Variants of a minibinder against 2-hydroxychromene-2-carboxylate isomerase

The target was 2-hydroxychromene-2-carboxylate isomerase from Pseudomonadota.

Target sequence: MTTVDFYFDLSSPWTCLAFHNIQPIIEENGATIVWKPFLVGGVFNAVNQDVYAARENPDNRKFVHSFRVLKDWAKLAGLPMNFPSEHHPVKSVHAMRLCCALEADQAALHKFATAAFAAYYDEQHNLDDPAVLIAIADEAGLDGAALAARSQEQEVKDRLRANTDEAIARGAYGSPSIFVPFGDGERMYFGNDQLPLVNWAIKQGAQ

Starting binder sequence: MTSDEAVFDFLSRFYPNLSDERLEAIVKNLKGSHEEIFNEFAENLRKAKSEEAALGHYLRALSEFSLYPQ

This is the structural model for those sequences.
Amino acid sequence: MTTVDFYFDLSSPWTCLAFHNIQPIIEENGATIVWKPFLVGGVFNAVNQDVYAARENPDNRKFVHSFRVLKDWAKLAGLPMNFPSEHHPVKSVHAMRLCCALEADQAALHKFATAAFAAYYDEQHNLDDPAVLIAIADEAGLDGAALAARSQEQEVKDRLRANTDEAIARGAYGSPSIFVPFGDGERMYFGNDQLPLVNWAIKQGAQ
Amino acid sequence: MTSDEAVFDFLSRFYPNLSDERLEAIVKNLKGSHEEIFNEFAENLRKAKSEEAALGHYLRALSEFSLYPQ
């Protein structure tokens, strides 16, 4: 049985795609996935300082093309991608703390994350708004008020930080960061477009 | 044109159904996120010769704002 760790931040549209597209891969291979909430901003601050170099070369061709590719990937997956919205960039820390409050119950975490991705990337709701987060949890069949209270506990805040530090230590530099057992160790894959390699790596370990 | 006005004008075209109050809130939020990135974005919008160029500047700015969460 192969266990795949999927580090995710709800603020990433590519993570929204990968979150949905990886699930058939996990099911087909009879693998297990562990959803691990983290903060991609913390990862960027630790390892990625290239922004200023890009600003010195103002040819935005890559950003416009990447935006088009994002929309095409969403269409291919049959997923709404009403992005960006008026709420982007969103401060996702509160939403990710709710994810950490659910982390011990992976099925509940999956339900909340599924609803939260839809709320942000389809319905264009503000994930930085506590009332929005409560409503998302309630609609997912969870107790939103209880989760909001739980998410304020120091243990949950510490868990989010620990998951972020863990991802960095394992080699993450963005979201999503996907870890697959491979040989005597593991392989890290990054982003929706590397999911065919995730599938391949799972199958290598099953041989 | 001030930085705020340049960004407001672009956002009003990109989000044509939003009220002025909501557009002003977006401008305030972007500026508060990282003022140096905001001002560079505004300057690039003033120089943009097409809507595609303006879109490119917006998408780049959004990527840069994501690197400085606070």
């Amino acid at each position: 049985m192969t266990t795949v760790d999927f580090y995710f931040d709800l603020s990433s549209p590519w993570t929204c795609l990968a979150f949905h597209n990886i699930q058939p891969i996990i099911e087909e291979n009879g693998a297990t996935i562990v959803w691990k909430p983290f903060l991609v901003g913390g990862v960027f601050n630790a390892v990625n300082q290239d922004v200023y170099a890009a600003r010195e070369n103002p040819d935005n061709r890559k950003f416009v093309h990447s935006f088009r590719v994002l929309k095409d990937w969403a269409k291919l997956a049959g997923l709404p991608m009403n992005f960006p919205s008026e709420h982007h960039p969103v401060k996702s820390v509160h939403a990710m703390r709710l994810c950490c409050a659910l982390e011990a119950d992976q099925a509940a975490l999956h339900k909340f994350a599924t609803a939260a991705f839809a709320a942000y990337y389809d319905e264009q709701h503000n994930l930085d708004d506590p009332a929005v987060l409560i409503a998302i949890a309630d609609e997912a069949g969870l107790d939103g008020a209880a989760l909001a209270a739980r998410s304020q506990e120091q243990e949950v805040k510490d868990r989010l930080r620990a998951n972020t530090d863990e991802a960095i230590a394992r080699g993450a530099y963005g979201s999503p960061s996907i870890f697959v057992p491979f040989g005597d160790g593991e392989r890290m894959y990054f982003g929706n477009d590397q999911l065919p390699l995730v599938n391949w790596a799972i199958k290598q370990g099953a041989q | 044109m001030t930085s705020d006005e340049a960004v407001f004008d672009f956002l009003s075209r990109f989000y044509p159904n939003l009220s002025d109050e909501r557009l002003e809130a977006i401008v305030k939020n972007l500026k508060g996120s990282h003022e140096e990135i905001f001002n560079e974005f505004a300057e690039n919008l003033r120089k943009a010769k097409s809507e595609e160029a303006a879109l490119g500047h917006y998408l780049r700015a959004l990527s840069e704002f994501s690197l400085y969460p606070q």

All structures and binding outcomes here came from predictions of the interface, not from measurement.

The first candidate, S63F, ranked higher than the starting design and became the reference. The starting binder could not be placed reliably on the target, whereas this one took up a defined position, with its new phenylalanine in helix 4 against target F63. An aromatic ring probably supplied a hydrophobic anchor that the small, polar serine could not.

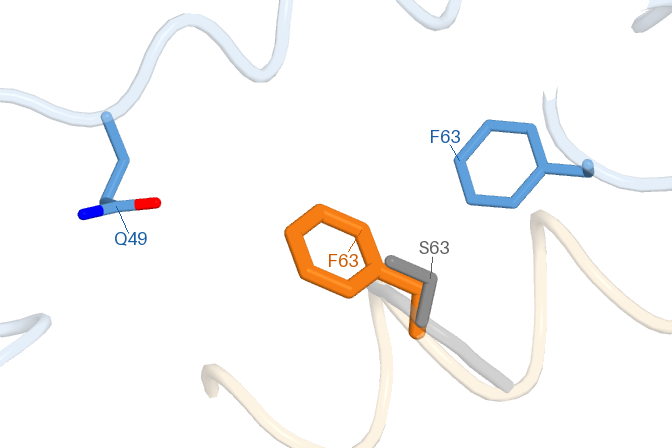
S63F near target Q49 and F63, with the old side chain gray, the new one orange and target residues blue. Only one of the repeated predictions is pictured each time, with dashes for its possible hydrogen bonds; the text goes by what most predictions agree on, which may be fewer bonds.

R60W, also in helix 4, was predicted to be tolerated, with little change in rank. The arginine had hydrogen-bonded to the backbone of target A54, R55 and N57 and rested against target R55, N60 and F63. Tryptophan kept only the packing with N60 and F63. Binder A53 and H57 gained contact with target D59, while binder I26 and E64 lost touch with target E86 and R55, respectively. The broad ring and the new contacts may have offset the losses. R60 was retained.

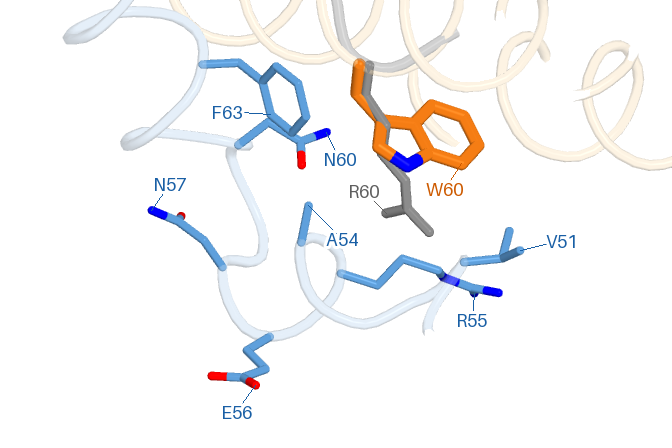
R60W among target A54, R55, N57, N60 and F63.

With L59S/Q70E, predicted affinity fell sharply, and neither replacement was kept. Binder L59 in helix 4 had lain against target F63 and F67, while the terminal Q70 only grazed target K91. The candidate had no reliable binding position. Removing a leucine from an aromatic patch seemed the likelier cause, although the effects of the two replacements were not separated.

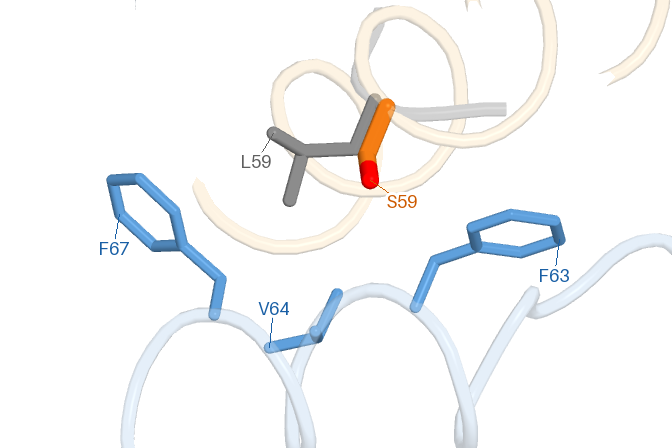
L59S superimposed on the reference pose, with target F63, V64 and F67.

L59I/L62M ranked far lower than the reference and was dropped. These helix 4 leucines had covered neighboring surfaces, L59 on target F63 and F67, and L62 on target P84 and H88. Both new residues were hydrophobic, yet the binder could no longer be placed with confidence. This suggested that side-chain shape mattered at one or both positions.

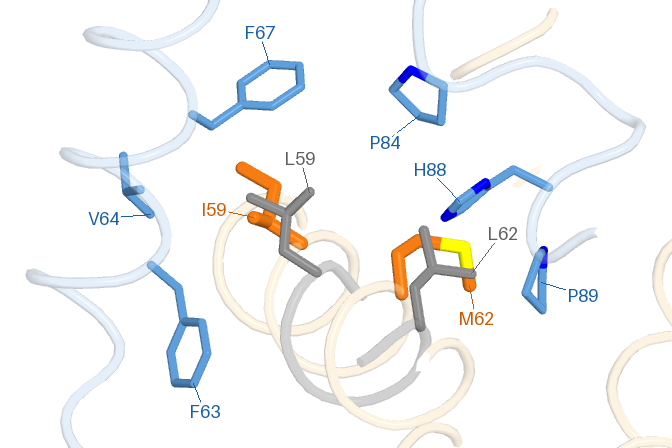
L59I/L62M with target F63, V64, F67, P84, H88 and P89.

The N29K/L67F candidate was predicted to bind better, and both replacements were carried forward. In helix 2, N29 had made no consistent contact, but the longer lysine reached the backbone of target H87 and P89 and donated hydrogen bonds. In helix 4, phenylalanine met target F44 and V51 as leucine had, perhaps covering them more fully. Binder R60 lost its bond to the target R55 backbone, and binder F65 eased away from target P89. This comparison could not apportion the gain between the replacements.

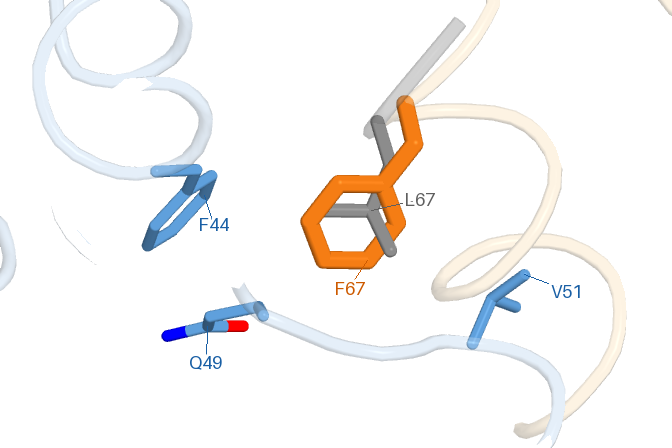
L67F beside target F44, Q49 and V51.

L62Y was predicted to be severely damaging, so the reference stood. Leucine had fitted against target P84 and H88, and with tyrosine there was no dependable pose. As a single replacement, it showed that binder position 62 was itself sensitive. The site probably could not accommodate a longer, rigid ring with a polar tip.

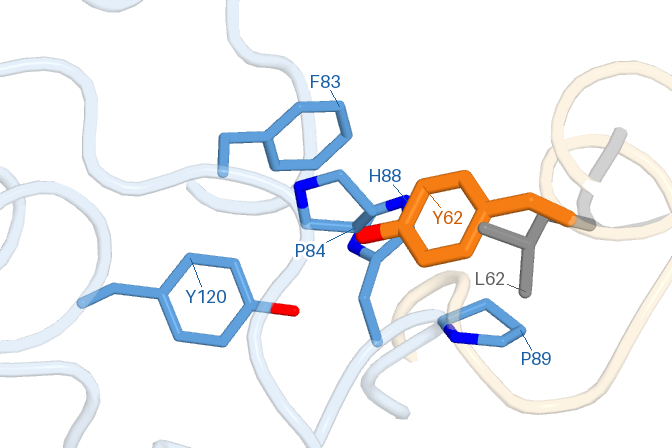
L62Y overlaid on the reference pose, with target F83, P84, H88, P89 and Y120.

Predicted affinity also fell steeply with L59F, which was not kept. Phenylalanine preserved the leucine's contacts with target F63 and F67 and reached target P84 as well. However, hydrogen bonds disappeared between binder Y15 and the target P84 backbone, and between binder R60 and target N60. The extra bulk may have shifted the binder enough to disturb these polar contacts.

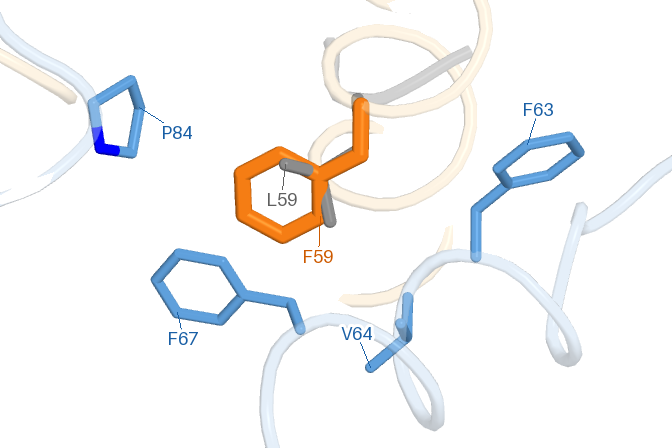
L59F with target F63, V64, F67 and P84.

L55F, in helix 4, ranked lower and was set aside. Either side chain lay against target F67, so the ring found no new partner, and binder Y15 again lost its hydrogen bond to the target P84 backbone. As at binder position 59, enlarging a leucine on this aromatic patch appeared to unsettle the binder's fit to the nearby target loop.

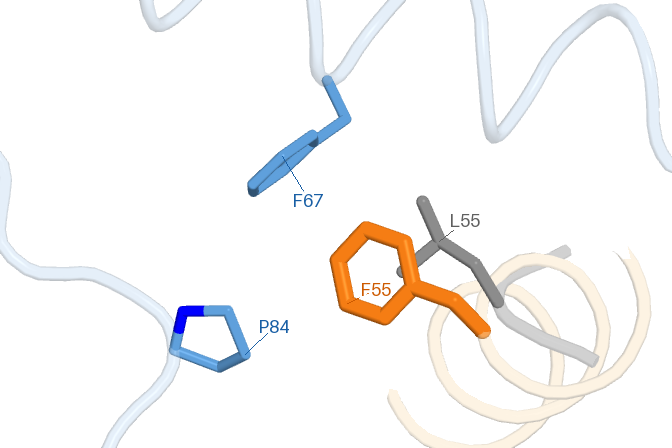
L55F near target F67 and P84.

The R60E candidate was predicted to bind worse, and arginine stayed. In the reference, R60 hydrogen-bonded to target N60 and to the backbone of target A54, N57 and D59. Glutamate kept the N60 bond and the packing against target N60 and F63, but a carboxylate cannot donate to backbone carbonyls, and those bonds vanished. Binder F65 regained contact with target P89. Since tryptophan had been tolerated without the backbone bonds, glutamate's smaller size or its negative charge near target D59 probably contributed.

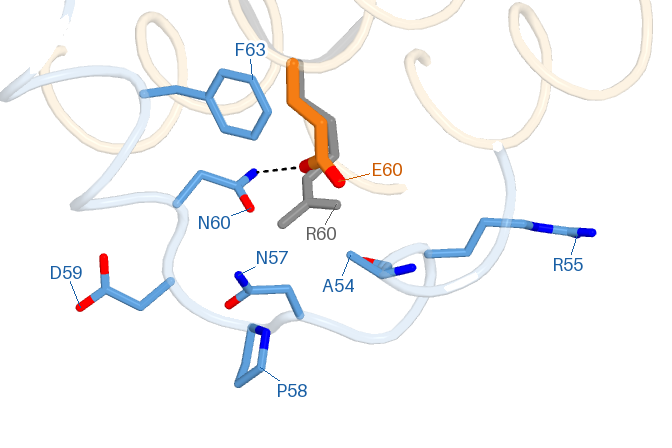
R60E among target A54, N57, D59, N60 and F63.

Predicted affinity rose with F65L, and this candidate became the reference. Both the old and the new side chain, in helix 4, made only glancing contact with target P89. The contacts did not explain the improvement.

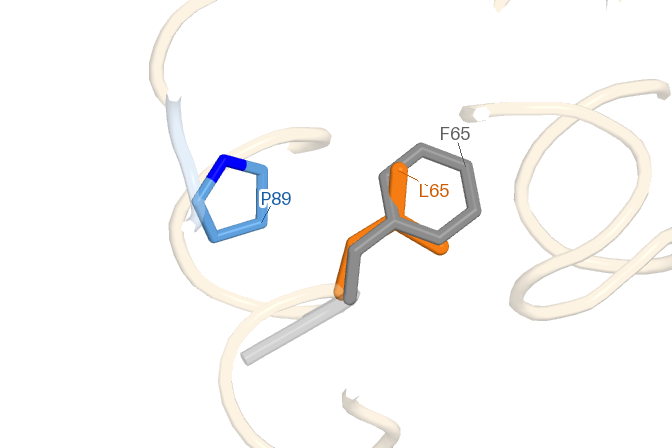
F65L next to target P89.

F14Y/R22V ranked far lower and went no further. In helix 1, tyrosine sat against target P84 much as phenylalanine had. In helix 2, the short, uncharged valine scarcely reached target E86, with which arginine had formed a salt bridge. Hydrogen bonds were also lost from the binder G56 backbone to target N60, and from binder R60 to the backbone of target N57 and D59, though R60 gained contact with target R55. The missing salt bridge was a plausible cause, but the added hydroxyl could also have played a part.

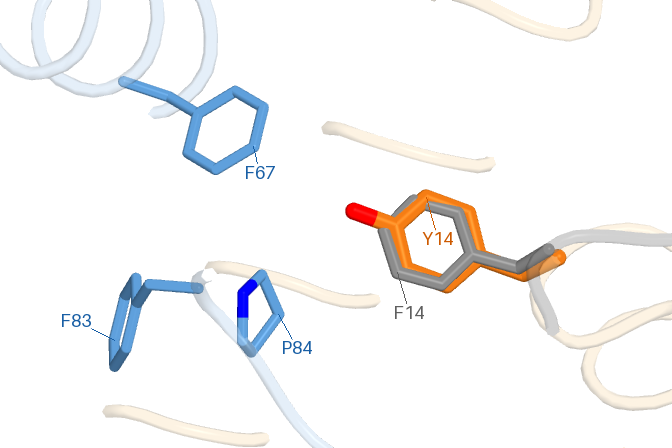
F14Y with target F67, F83 and P84.

F67L, a return to the starting residue, was predicted to be damaging. Phenylalanine had spanned target F44 and V51, whereas leucine now reached only V51. Binder R60 traded contacts with target P58 and D59 for contacts with target R55, and the binder G56 backbone lost its bond to target N60. This reversal isolated a benefit of binder F67, probably from fuller coverage of the hydrophobic patch, and phenylalanine was retained.

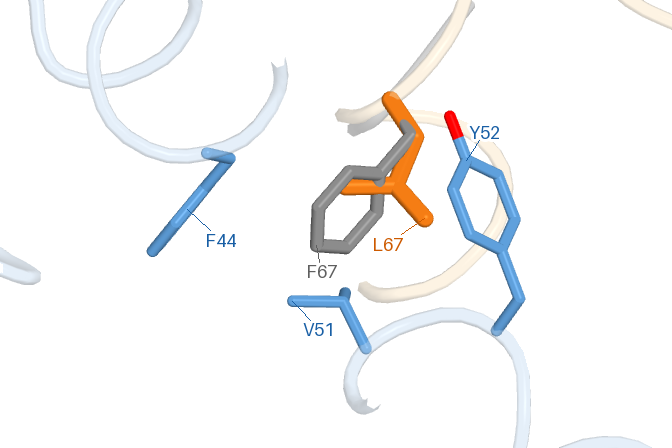
F67L beside target F44, V51 and Y52.

With R22H, predicted affinity fell, leaving the reference unchanged. Histidine still hydrogen-bonded to target E86, but the salt bridge was gone, as was the bond from binder K29 to the target P89 backbone. Shorter and mostly uncharged at neutral pH, histidine seemed a poorer partner than arginine for this acidic loop residue.

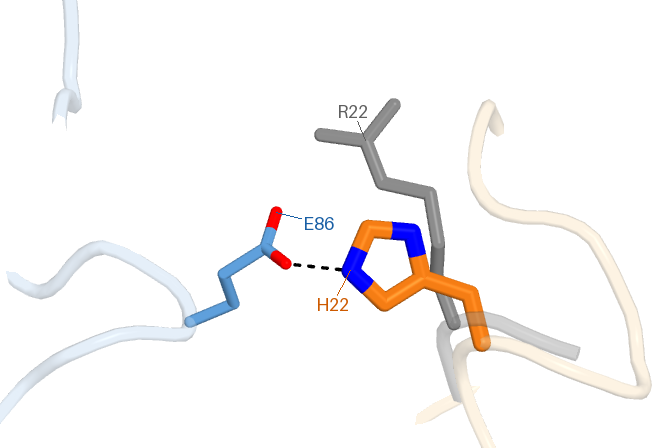
R22H with target E86.

R60N ranked lower and was not adopted. The asparagine remained against target N60 and F63, but made none of arginine's hydrogen bonds and did not reach target P58. Binder G56 lost its backbone bond to target N60, and binder F63 lost contact with target D50 and A54. Binder A53 and H57 met target D59, as they had with tryptophan. Together, the variants at position 60 suggested a need for a large side chain.

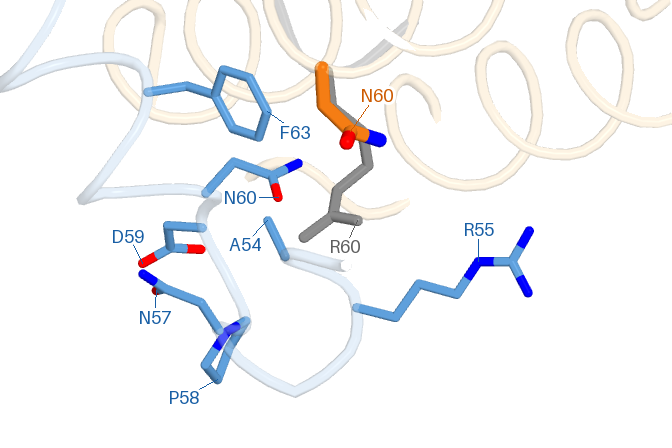
R60N among target A54, N57, P58, D59, N60 and F63.

Y15F/K29Q was predicted to bind worse, and both replacements were discarded. Y15, in a binder loop, had hydrogen-bonded to the backbone of target P84 and S85. Lacking the hydroxyl, phenylalanine simply rested on target S85 and E86. Glutamine gave up the lysine's bonds to the target H87 and P89 backbone and only brushed P89. Binder I37 and E40 gained contact with target Y52 and R55, respectively, but binder R60 lost its links to target A54, N57 and P58 and came near the like-charged target R55. Either replacement could have weakened the modelled hold on the target loop.

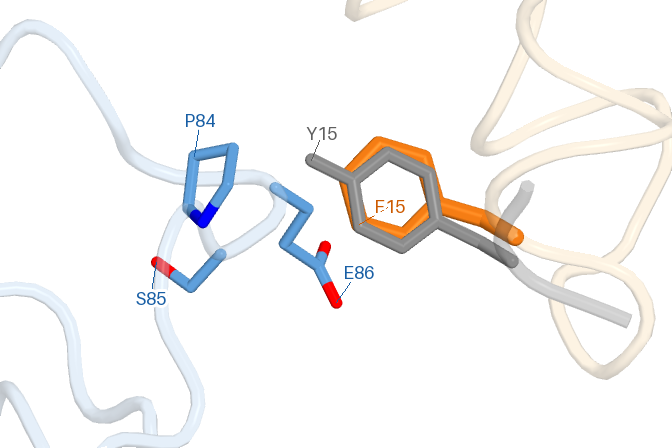
Y15F alongside target P84, S85 and E86.

F14R lowered predicted affinity, so phenylalanine remained. Its ring had lain against target P84, while arginine only skimmed target F67, F83 and P84. Binder Y15 gained contact with target E86, but binder R60 again exchanged its links to target A54, N57 and P58 for a place against the positive target R55. A flexible, charged side chain was probably ill suited to a surface of proline and phenylalanine rings.

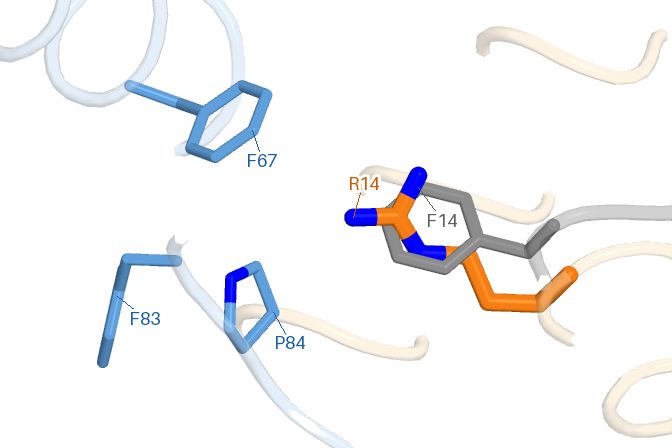
F14R near target F67, F83 and P84.

The L55I/L62F candidate ranked much lower and was rejected. The leucines had contacted target F67 from position 55 and target P84 and H88 from position 62, and without them no trustworthy binding position emerged. The result resembled L62Y and was consistent with a ring fitting poorly there, though isoleucine, which branches close to the backbone and is less favorable in a helix, may have contributed.

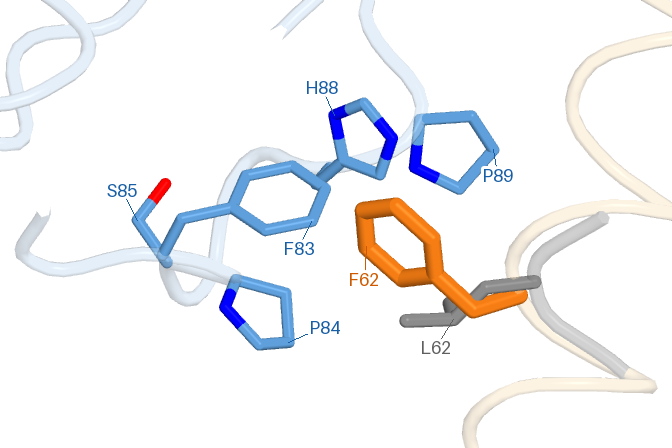
L62F superimposed on the reference pose, with target F83, P84, S85, H88 and P89.

Q70S left predicted affinity essentially unchanged and was not carried forward. Glutamine and serine alike made only marginal contact with target K91, so the binder's last side chain seemed to contribute little. This fitted the suspicion that L59S had driven the fall with L59S/Q70E, although Q70E was never tested alone.

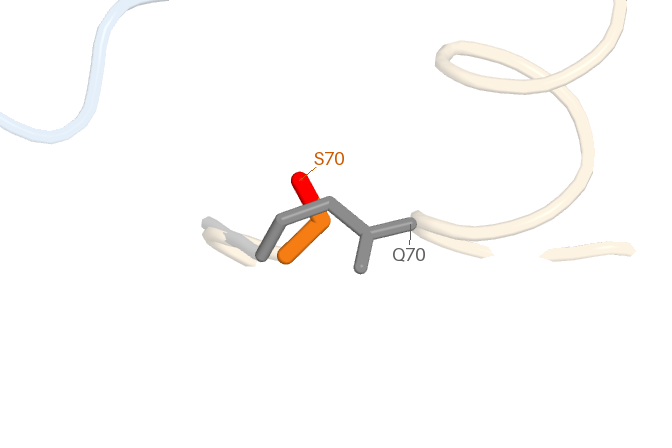
Q70S, with no target residue close enough to be drawn.

The best design overall was the last reference, N29K/S63F/F65L/L67F. It ranked far higher than the start and had a confidently predicted interface.

Final binder sequence: MTSDEAVFDFLSRFYPNLSDERLEAIVKKLKGSHEEIFNEFAENLRKAKSEEAALGHYLRALFELSFYPQ

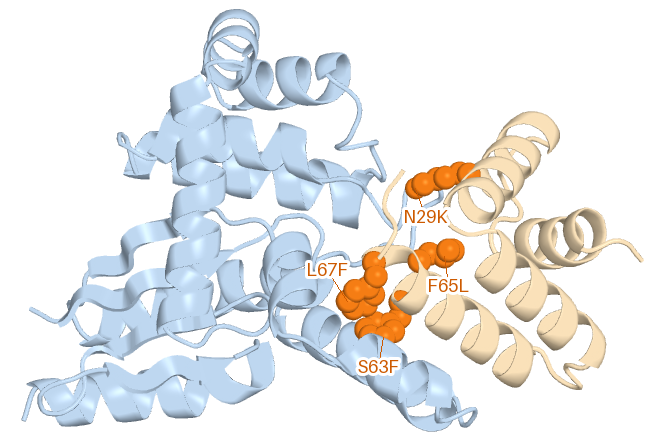
The whole final complex, with the target pale blue, the binder pale orange and side chains that differ from the start as orange spheres.

The predictions favored a binder whose helix 4 matched the target's hydrophobic surfaces closely in shape. That meant phenylalanine at binder position 63, against target D50, A54 and F63, and at position 67, against target F44 and V51. It also meant leucine at positions 55 and 59, around target F67, and at position 62, against target P84 and H88. Aromatic replacements at these leucines were predicted to be damaging, severely so at 59 and 62. Leucine was also preferred to phenylalanine at position 65, for no evident reason.

Around this core, the predictions favored holding the target loop from P84 to P89 with binder F14 against P84, the hydrogen-bond donors Y15 and K29 (removed only as a pair) along its backbone, and a positive R22 opposite target E86. Binder position 60 did best with a large residue, arginine or, in an earlier reference, tryptophan. Binder E40 and E64 formed salt bridges with target R55, and binder E52 with target R68, though none was varied. The changes to avoid were enlarging the core leucines, placing arginine at position 14, using glutamate or asparagine at position 60, and stripping away the polar groups that engaged the target loop.